The nanobody studied here covers a largely helical surface of the putative ribosomal N-acetyltransferase YdaF, together with neighboring loops and strands. All structures and outcomes below come from model predictions, and none has been measured in an experiment.

Target sequence: MLLNKIKIETERLILKALSDDDANSLFTIFSDPIVMKYWNTEAWREVSQAHEFIASSTQAMNERSSLTLGVFLKDSNTLIGKVMLFSIDNESKRAEIGFGISRDFWGKGIVAEAANALIDYAFNKLNLRRIEAEIDPDNNASAKALTRLGFVQEGLLRQRWEINGVISDSAMYGLLAKDKAYSQT

Starting binder sequence: EVQLVESGGGVVQPGGSLRLSCAASGFTFSKYMMYWYRQAAGIERELIASIIRSGTTRYVDSVKGRFTISRDNSENTMYLQMNSLRAEDTGLYYCTANQLGYRWPSYIVVEKYWGQGTLVTVSS

Structure prediction before any mutation:
């Protein structure tokens, strides 16, 4: 199955590949510095960065090294964010998960709904065994979301990043396929 | 050490054609995604076409059907064939290159190189 043709439906969402038609909406979301507060890159400044992201994500899906899906509201087809698996390692059956959504949709269970759908796909269709997540330790909202999804904090990497002269730590989380099977009983 | 050198710009009448080249050195060309940007005077530059490592191309609507991006990995060169040129295509054309990289929570780590640009003038 080509990764760029994957379409996942949830109660409120459709997860599907981004196209160039989505670049302006994507830019609006990821040019917001509040959305990007805990990210390892600056907020986008030019719409060309959204186009380059879409081109790069298409290449990575062709190579099966990442799976990037736009998060669309089912009833309006409005793009509200993205979820992705990256650094897919098929020999070790693991990947990392990432997500970001528009501020307008925080606190509504959207991240959990989208992330659960992607995690289920990863374990059941991509036959992965382990999913990892990395967050800024001060990002309490993401920590709560990961814990609710069944992730376990596995470590703290001190001074992992330096971005524009600011040094920061990373909290490391893991989720095993068997953890999801048990937690769903 | 990294160089991207554009050539092929010039003056052309509306409806005419030009072929731009971007010669690359100082990096492994086949591992990079390549892009064309253009910038009209006093305006932000605009991404107009891209070609990924596998050769898949993408275009913005304003050039779709008129412009064709291509690459020759054996010659470390990217091309832009521009047909049916219009006055609004006038500008400085840059080639760029970046390499794939993903990091949590979903950003792309991008090493991005720029050429110096070649001028295209479409006038009667």
């Amino acid at each position: 199955m080509l990764l760029n043709k994957i379409k996942i439906e949830t109660e409120r969402l459709i997860l599907k590949a981004l196209s160039d038609d989505d670049a302006n909406s994507l830019f609006t979301i990821f040019s917001d510095p509040i959305v990007m507060k805990y990210w390892n890159t600056e907020a986008w400044r030019e719409v060309s960065q959204a186009h380059e992201f879409i081109a790069s994500s298409t290449q990575a899906m062709n190579e099966r090294s990442s799976l990037t899906l736009g998060v669309f509201l089912k009833d309006s087809n409005t793009l509200i964010g993205k979820v992705m698996l990256f650094s897919i390692d098929n020999e070790s059956k693991r990947a990392e998960i990432g997500f970001g959504i528009s501020r307008d949709f925080w606190g509504k269970g959207i991240v959990a709904e989208a992330a659960n759908a992607l995690i289920d796909y990863a374990f059941n269709k991509l036959n992965l065994r382990r999913i990892e997540a990395e967050i800024d330790p001060d990002n309490n909202a993401s920590a709560k979301a990961l814990t609710r999804l069944g992730f376990v904090q596995e470590g703290l990497l001190r001074q992992r990043w330096e971005i524009n002269g600011v040094i920061s730590d990373s909290a490391m989380y893991g989720l095993l396929a068997k953890d999801k099977a048990y937690s769903q009983t | 050490e990294v160089q991207l050198v554009e050539s092929g710009g010039g003056v052309v009448q509306p409806g005419g054609s030009l072929r731009l080249s971007c010669a690359a050195s100082g990096f492994t060309f086949s591992k990079y995604m390549m892009y064309w940007y253009r910038q009209a005077a006093g305006i932000e530059r605009e991404l107009i076409a891209s070609i990924i490592r596998s050769g898949t191309t993408r275009y913005v609507d304003s050039v779709k059907g008129r412009f064709t991006i291509s690459r020759d990995n054996s010659e470390n060169t990217m091309y832009l064939q521009m047909n049916s040129l219009r006055a609004e295509d006038t500008g400085l054309y840059y080639c760029t290159a970046n390499q794939l990289g993903y990091r949590w929570p979903s950003y792309i780590v991008v090493e991005k190189y720029w050429g110096q640009g070649t001028l295209v003038t479409v006038s009667s």

Residues are numbered sequentially along each chain, without an antibody numbering scheme. Each candidate makes replacements in the binder and is compared with the working design, the best variant up to that point.

## Candidate 1

Should the M33->I + I52->G variant bind the target worse than the starting design?

Result: No, it is predicted to bind about as well. In CDR1, isoleucine rests against target S56 and Q59 just as methionine does. In CDR2, glycine gives up the packing of I52 against target A55 and only grazes Q59, while binder Y35 and S54 gain hydrogen bonds to the same helix. These changes may offset one another. The start remains the working design.

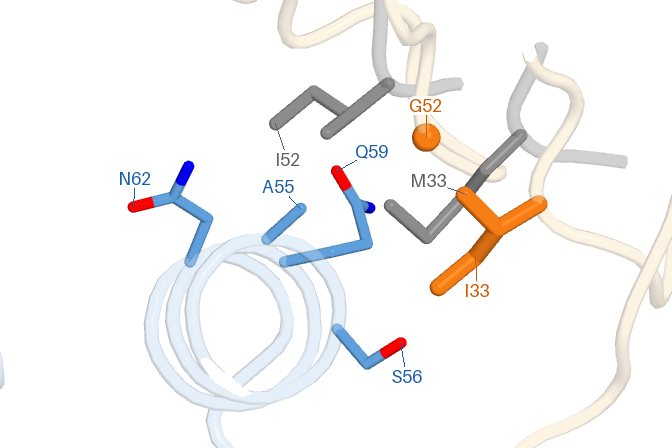
M33->I + I52->G near target A55, S56, Q59 and N62, with old side chains gray, new ones orange and target residues blue. Throughout, dashed lines are the polar contacts of just the one model drawn; a bond that most other predictions lack is treated as absent in the text.

## Candidate 2

True or false: relative to the working design, L100->Y would favor binding.

Result: True, and the predicted gain is large. Leucine at this CDR3 position meets only target S56, whereas tyrosine also lies against Q59 and A60 and hydrogen-bonds to E63. Binder Y59 gains a backbone hydrogen bond to target D20 as well. Tyrosine's reach and hydroxyl may suit this polar patch, though removing leucine could itself be the benefit. The replacement is carried forward.

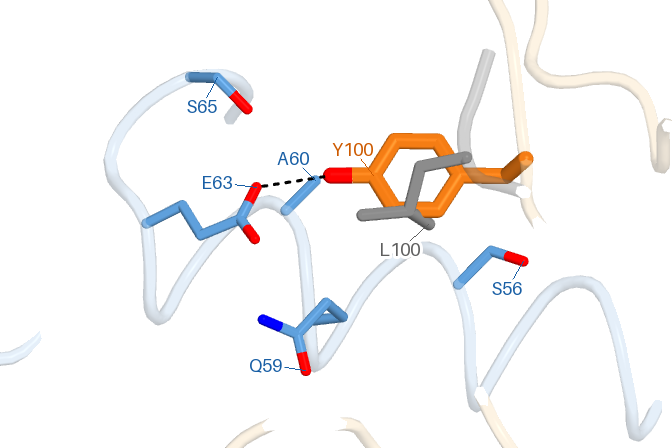
L100->Y beside target S56, Q59, A60 and E63.

## Candidate 3

Could S54->D + W104->G weaken the interaction with the target?

Result: Unlikely; it is predicted to strengthen it. In CDR2, aspartate keeps serine's hydrogen bond to target N62 but loses the backbone bond to Q59. In CDR3, glycine surrenders tryptophan's packing against target F86, E134 and I135 and its hydrogen bonds to N40 and E134. Such losses do not explain an improvement, although a more flexible loop might settle more comfortably. Neither replacement can be credited alone, and both are kept.

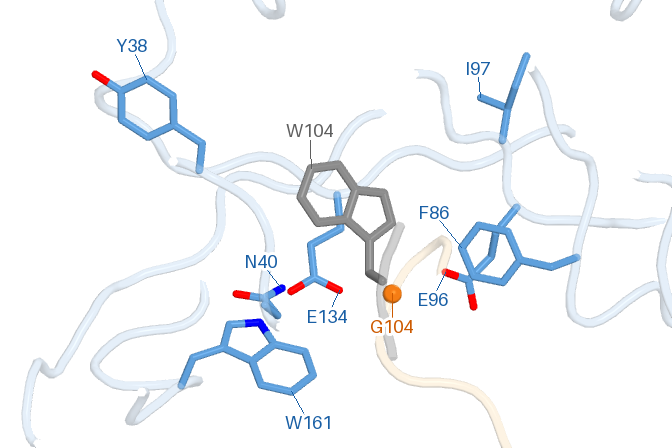
W104->G near target N40, F86, E134 and W161.

## Candidate 4

How would I52->G alone change the binder's engagement with the target?

Result: It strengthens the modelled engagement. Isoleucine's contacts with target A55, T58 and Q59 shrink to a light touch on Q59. However, binder M33 now reaches target A55, and binder D54 gains packing and a backbone hydrogen bond with target Q59. Removing bulk may let these neighbors approach the helix. The same replacement brings no net gain in candidate 1, so its benefit seems to depend on the surrounding sequence. G52 joins the working design.

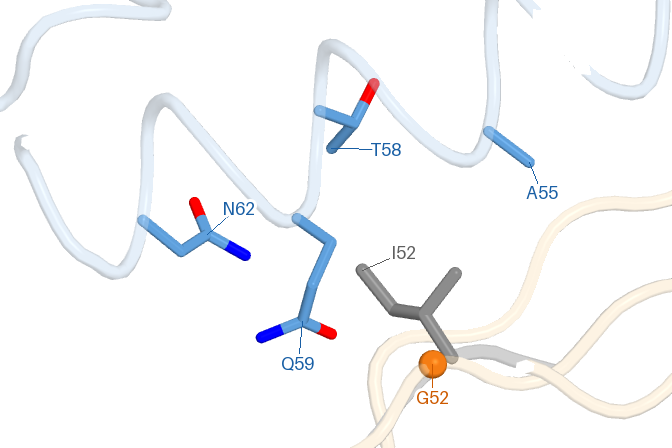
I52->G facing target A55, T58, Q59 and N62.

## Candidate 5

Would the Y107->S variant bind better or worse than the working design?

Result: Worse, according to the prediction. This CDR3 tyrosine lies against target F53 and S56 and hydrogen-bonds to S56. Serine retains only the F53 contact. It also has a hydroxyl, but is probably too short to deliver it to the same place. Y107 stays.

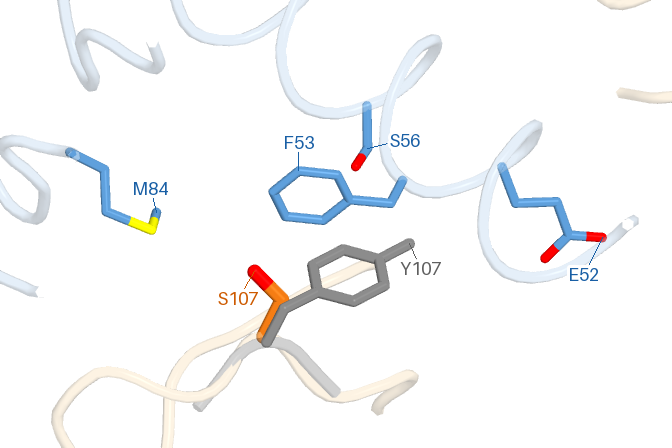
Y107->S near target E52, F53, S56 and M84.

## Candidate 6

Plainly put, does R58->K help or harm binding?

Result: Neither, really, in the prediction. The CDR2 arginine forms a salt bridge with target D20, touches A55 and hydrogen-bonds to T58. Lysine loses the salt bridge but keeps the hydrogen bond and lies along target D20, I54, A55 and T58. The broader packing may compensate. The working design retains R58.

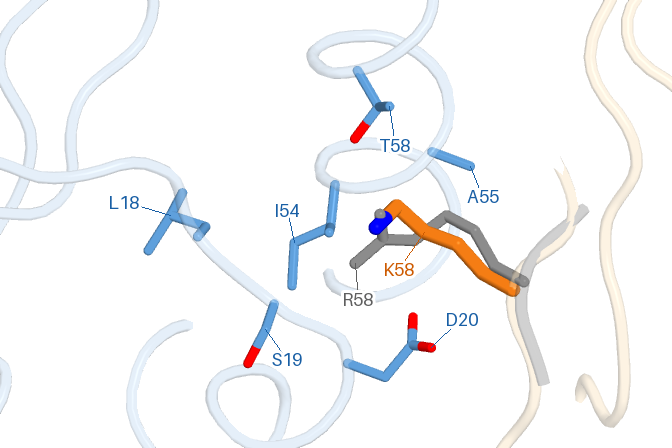
R58->K beside target D20, I54, A55 and T58.

## Candidate 7

Should we expect the Y107->D variant to bind worse than the working design?

Result: Yes, its computed binding is weaker. Aspartate still touches target F53 and gains a salt bridge with K82, but loses both the packing and the hydrogen bond at S56. Together with the serine result, this suggests that the site favors tyrosine's ring and reach, for which a new charge pair is insufficient compensation. The candidate is set aside.

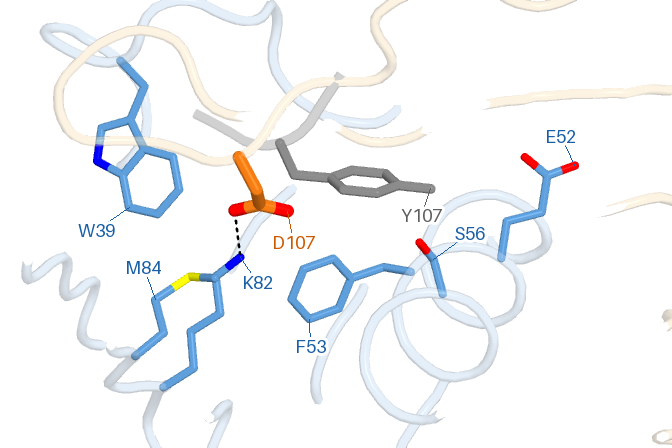
Y107->D near target W39, F53, S56 and K82.

## Candidate 8

True or false: N98->K would favor binding to the target.

Result: False; it is predicted to disfavor binding. The CDR3 asparagine hydrogen-bonds to target E52, and lysine substitutes a salt bridge and packing. Meanwhile, binder framework residues Y37 and L47 lose their packing against target S48 and E52, respectively. Target E52 already pairs with binder K112, so another long, positive side chain may crowd the site while adding little. N98 stays.

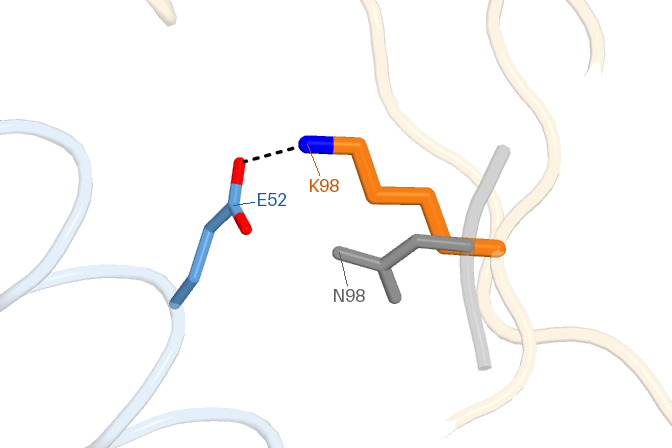
N98->K next to target E52.

## Candidate 9

Could N98->T weaken the interaction?

Result: Unlikely; binding is expected to stay similar. Threonine only brushes target E52 and lacks asparagine's hydrogen bond, but binder Y100 picks up a bond to that glutamate. Given the lysine result, compact size may matter more here than any particular bond. The working design is unchanged.

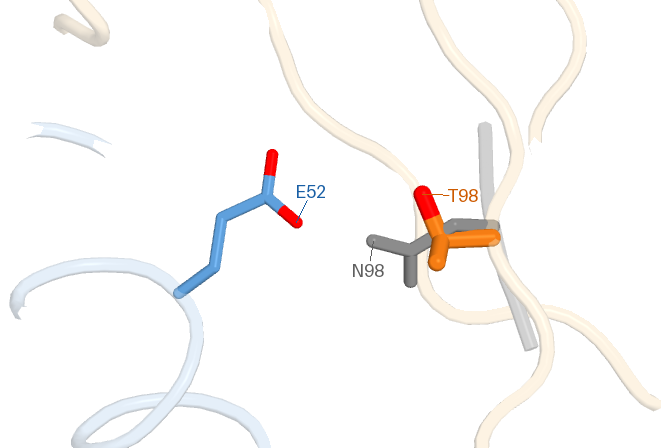
N98->T next to target E52.

## Candidate 10

How would Y100->T change engagement with the target?

Result: It leaves predicted engagement about the same. In the current working design, tyrosine rests on target S56 and A60 and no longer bonds to E63. Threonine makes only glancing contact with S56. The ring thus seems dispensable in this setting, and the gain in candidate 2 may reflect either the removal of leucine or contacts that matter only in that earlier sequence. Y100 is retained.

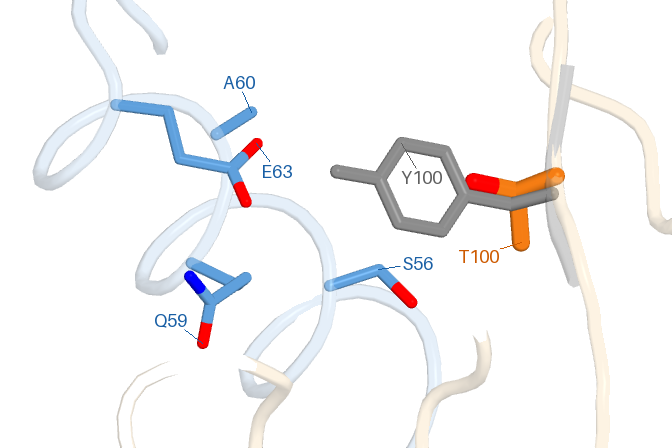
Y100->T facing target S56, Q59, A60 and E63.

## Candidate 11

Would the S106->D variant bind the target better or worse?

Result: It is predicted to bind worse. The CDR3 serine sits against target N40 and hydrogen-bonds to its backbone, while aspartate shifts to T41. Hydrogen bonds from binder D54 to target Q59 and from binder N98 to target E52 also disappear. A charged carboxylate cannot donate a hydrogen bond as a hydroxyl can, which may force an adjustment across the interface. S106 stays.

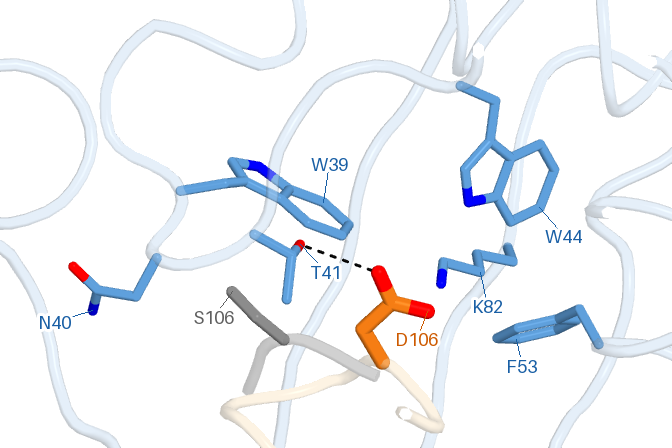
S106->D near target W39, N40, T41 and K82.

## Candidate 12

In plain terms, does G52->D + P105->L help or harm binding?

Result: It harms predicted binding greatly. Aspartate presses against target Q59, which glycine hardly reaches, and binder R53 and D54 both lose their backbone hydrogen bonds to it. In CDR3, leucine trades proline's contact with target F86 for G98, F99 and I135, plus a backbone bond to E134. Crowding in CDR2 or the loss of proline's rigidity could be responsible, but the pair cannot separate these effects. Neither replacement is kept.

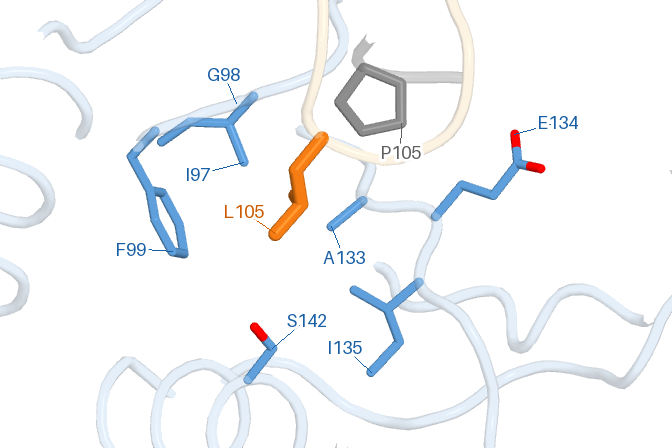
P105->L among target G98, F99, E134 and I135.

## Candidate 13

In deciding what to keep, should we expect Y35->R to bind worse than the working design?

Result: Yes, it is predicted to be far worse. The CDR1 tyrosine lies against target E52. Arginine might seem a natural partner for that glutamate, but the variant cannot be placed reliably on the target, so there are no trustworthy contacts to explain the drop. Y35 stays.

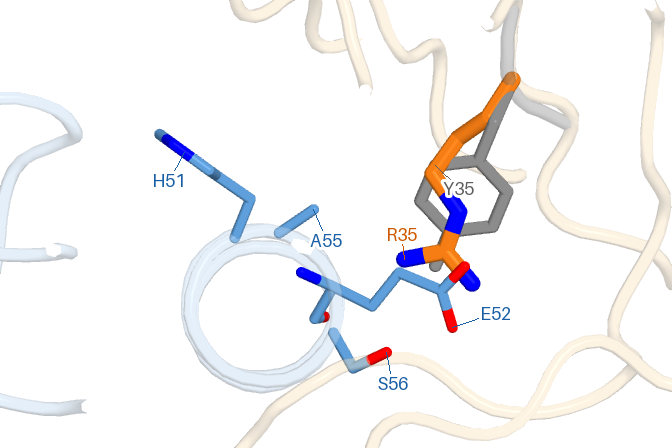
Y35->R laid onto the earlier design's pose, near target H51, E52, A55 and S56.

## Candidate 14

True or false: S50->Y + G104->F would favor binding over the working design.

Result: False; computed binding weakens. In CDR2, tyrosine firms up serine's faint contact with target A55, but binder R58 loses its hold on target A55 and T58. In CDR3, phenylalanine settles against target N40, E134, I135 and W161, where glycine makes only light contacts. The added rings may displace more useful interactions, though neither can be blamed alone. Both are set aside.

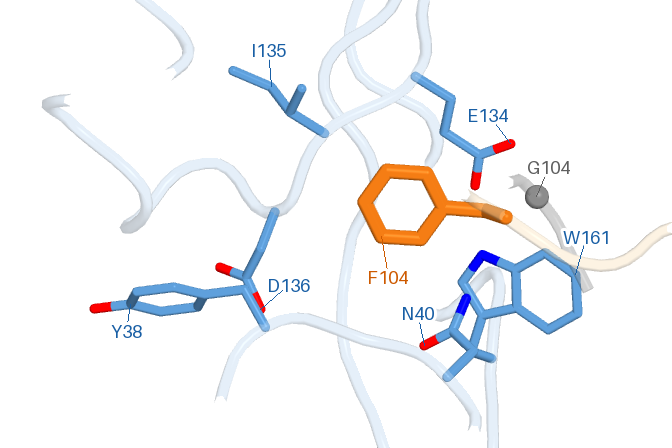
G104->F near target N40, E134, I135 and W161.

## Candidate 15

Could Y100->A weaken the interaction with the target?

Result: Unlikely; the modelled interaction stays similar. Alanine gives up tyrosine's packing against target S56 and A60, just skimming S56, and binder Y107 loses its hydrogen bond to that serine. As with threonine, a small side chain appears sufficient at binder position 100. The result also hints that Y107 contributes more through its ring than through that bond. The working design is unchanged.

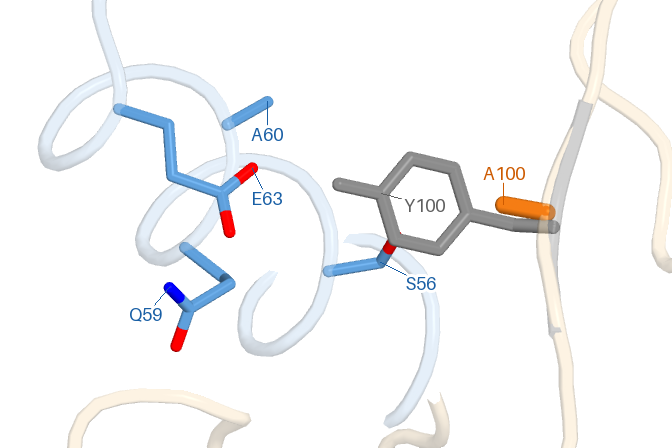
Y100->A facing target S56, Q59, A60 and E63.

## What the target wants from a binder

The best design overall is candidate 4, which carries I52->G + S54->D + L100->Y + W104->G and is predicted to bind far better than the start.

Final binder sequence: EVQLVESGGGVVQPGGSLRLSCAASGFTFSKYMMYWYRQAAGIERELIASIGRDGTTRYVDSVKGRFTISRDNSENTMYLQMNSLRAEDTGLYYCTANQYGYRGPSYIVVEKYWGQGTLVTVSS

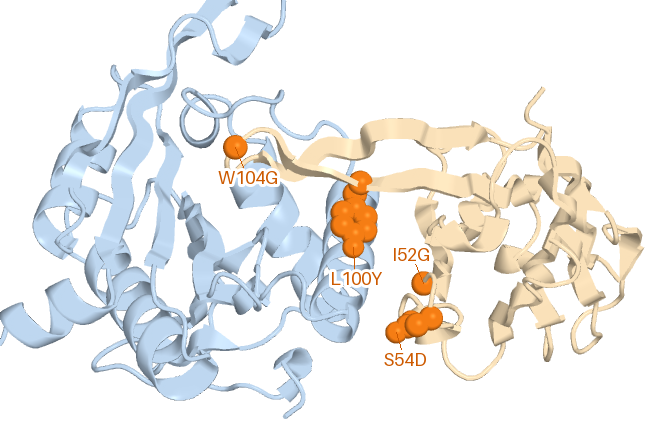
The whole final complex, with the target pale blue, the binder pale orange and side chains that differ from the start as orange spheres.

The confidently modelled interface centers on one target helix. Binder Y35, Y37, L47, N98 and K112 surround target E52, and here the predictions favor tyrosine at 35 and a compact polar residue at 98. Farther along, binder R53 and D54 engage target Q59, N62 and E63, with glycine favored at binder position 52 in this setting. Binder position 58 accepts arginine or lysine opposite target D20 and T58.

In CDR3, the predictions favor tyrosine at 107 against target F53 and S56, and serine at 106 beside target N40. Binder position 100 accepts tyrosine, threonine or alanine, while leucine fares much worse than tyrosine in the starting sequence. Support for binder S50, D54, G104 and P105 comes only from paired replacements.

The predictions argue against long, positive side chains at binder positions 35 and 98, aspartate at 106 or 107, and adding rings at 50 and 104 together. On this surface, they favor preserving the fit of neighboring residues over gaining an extra salt bridge or more packing at their expense.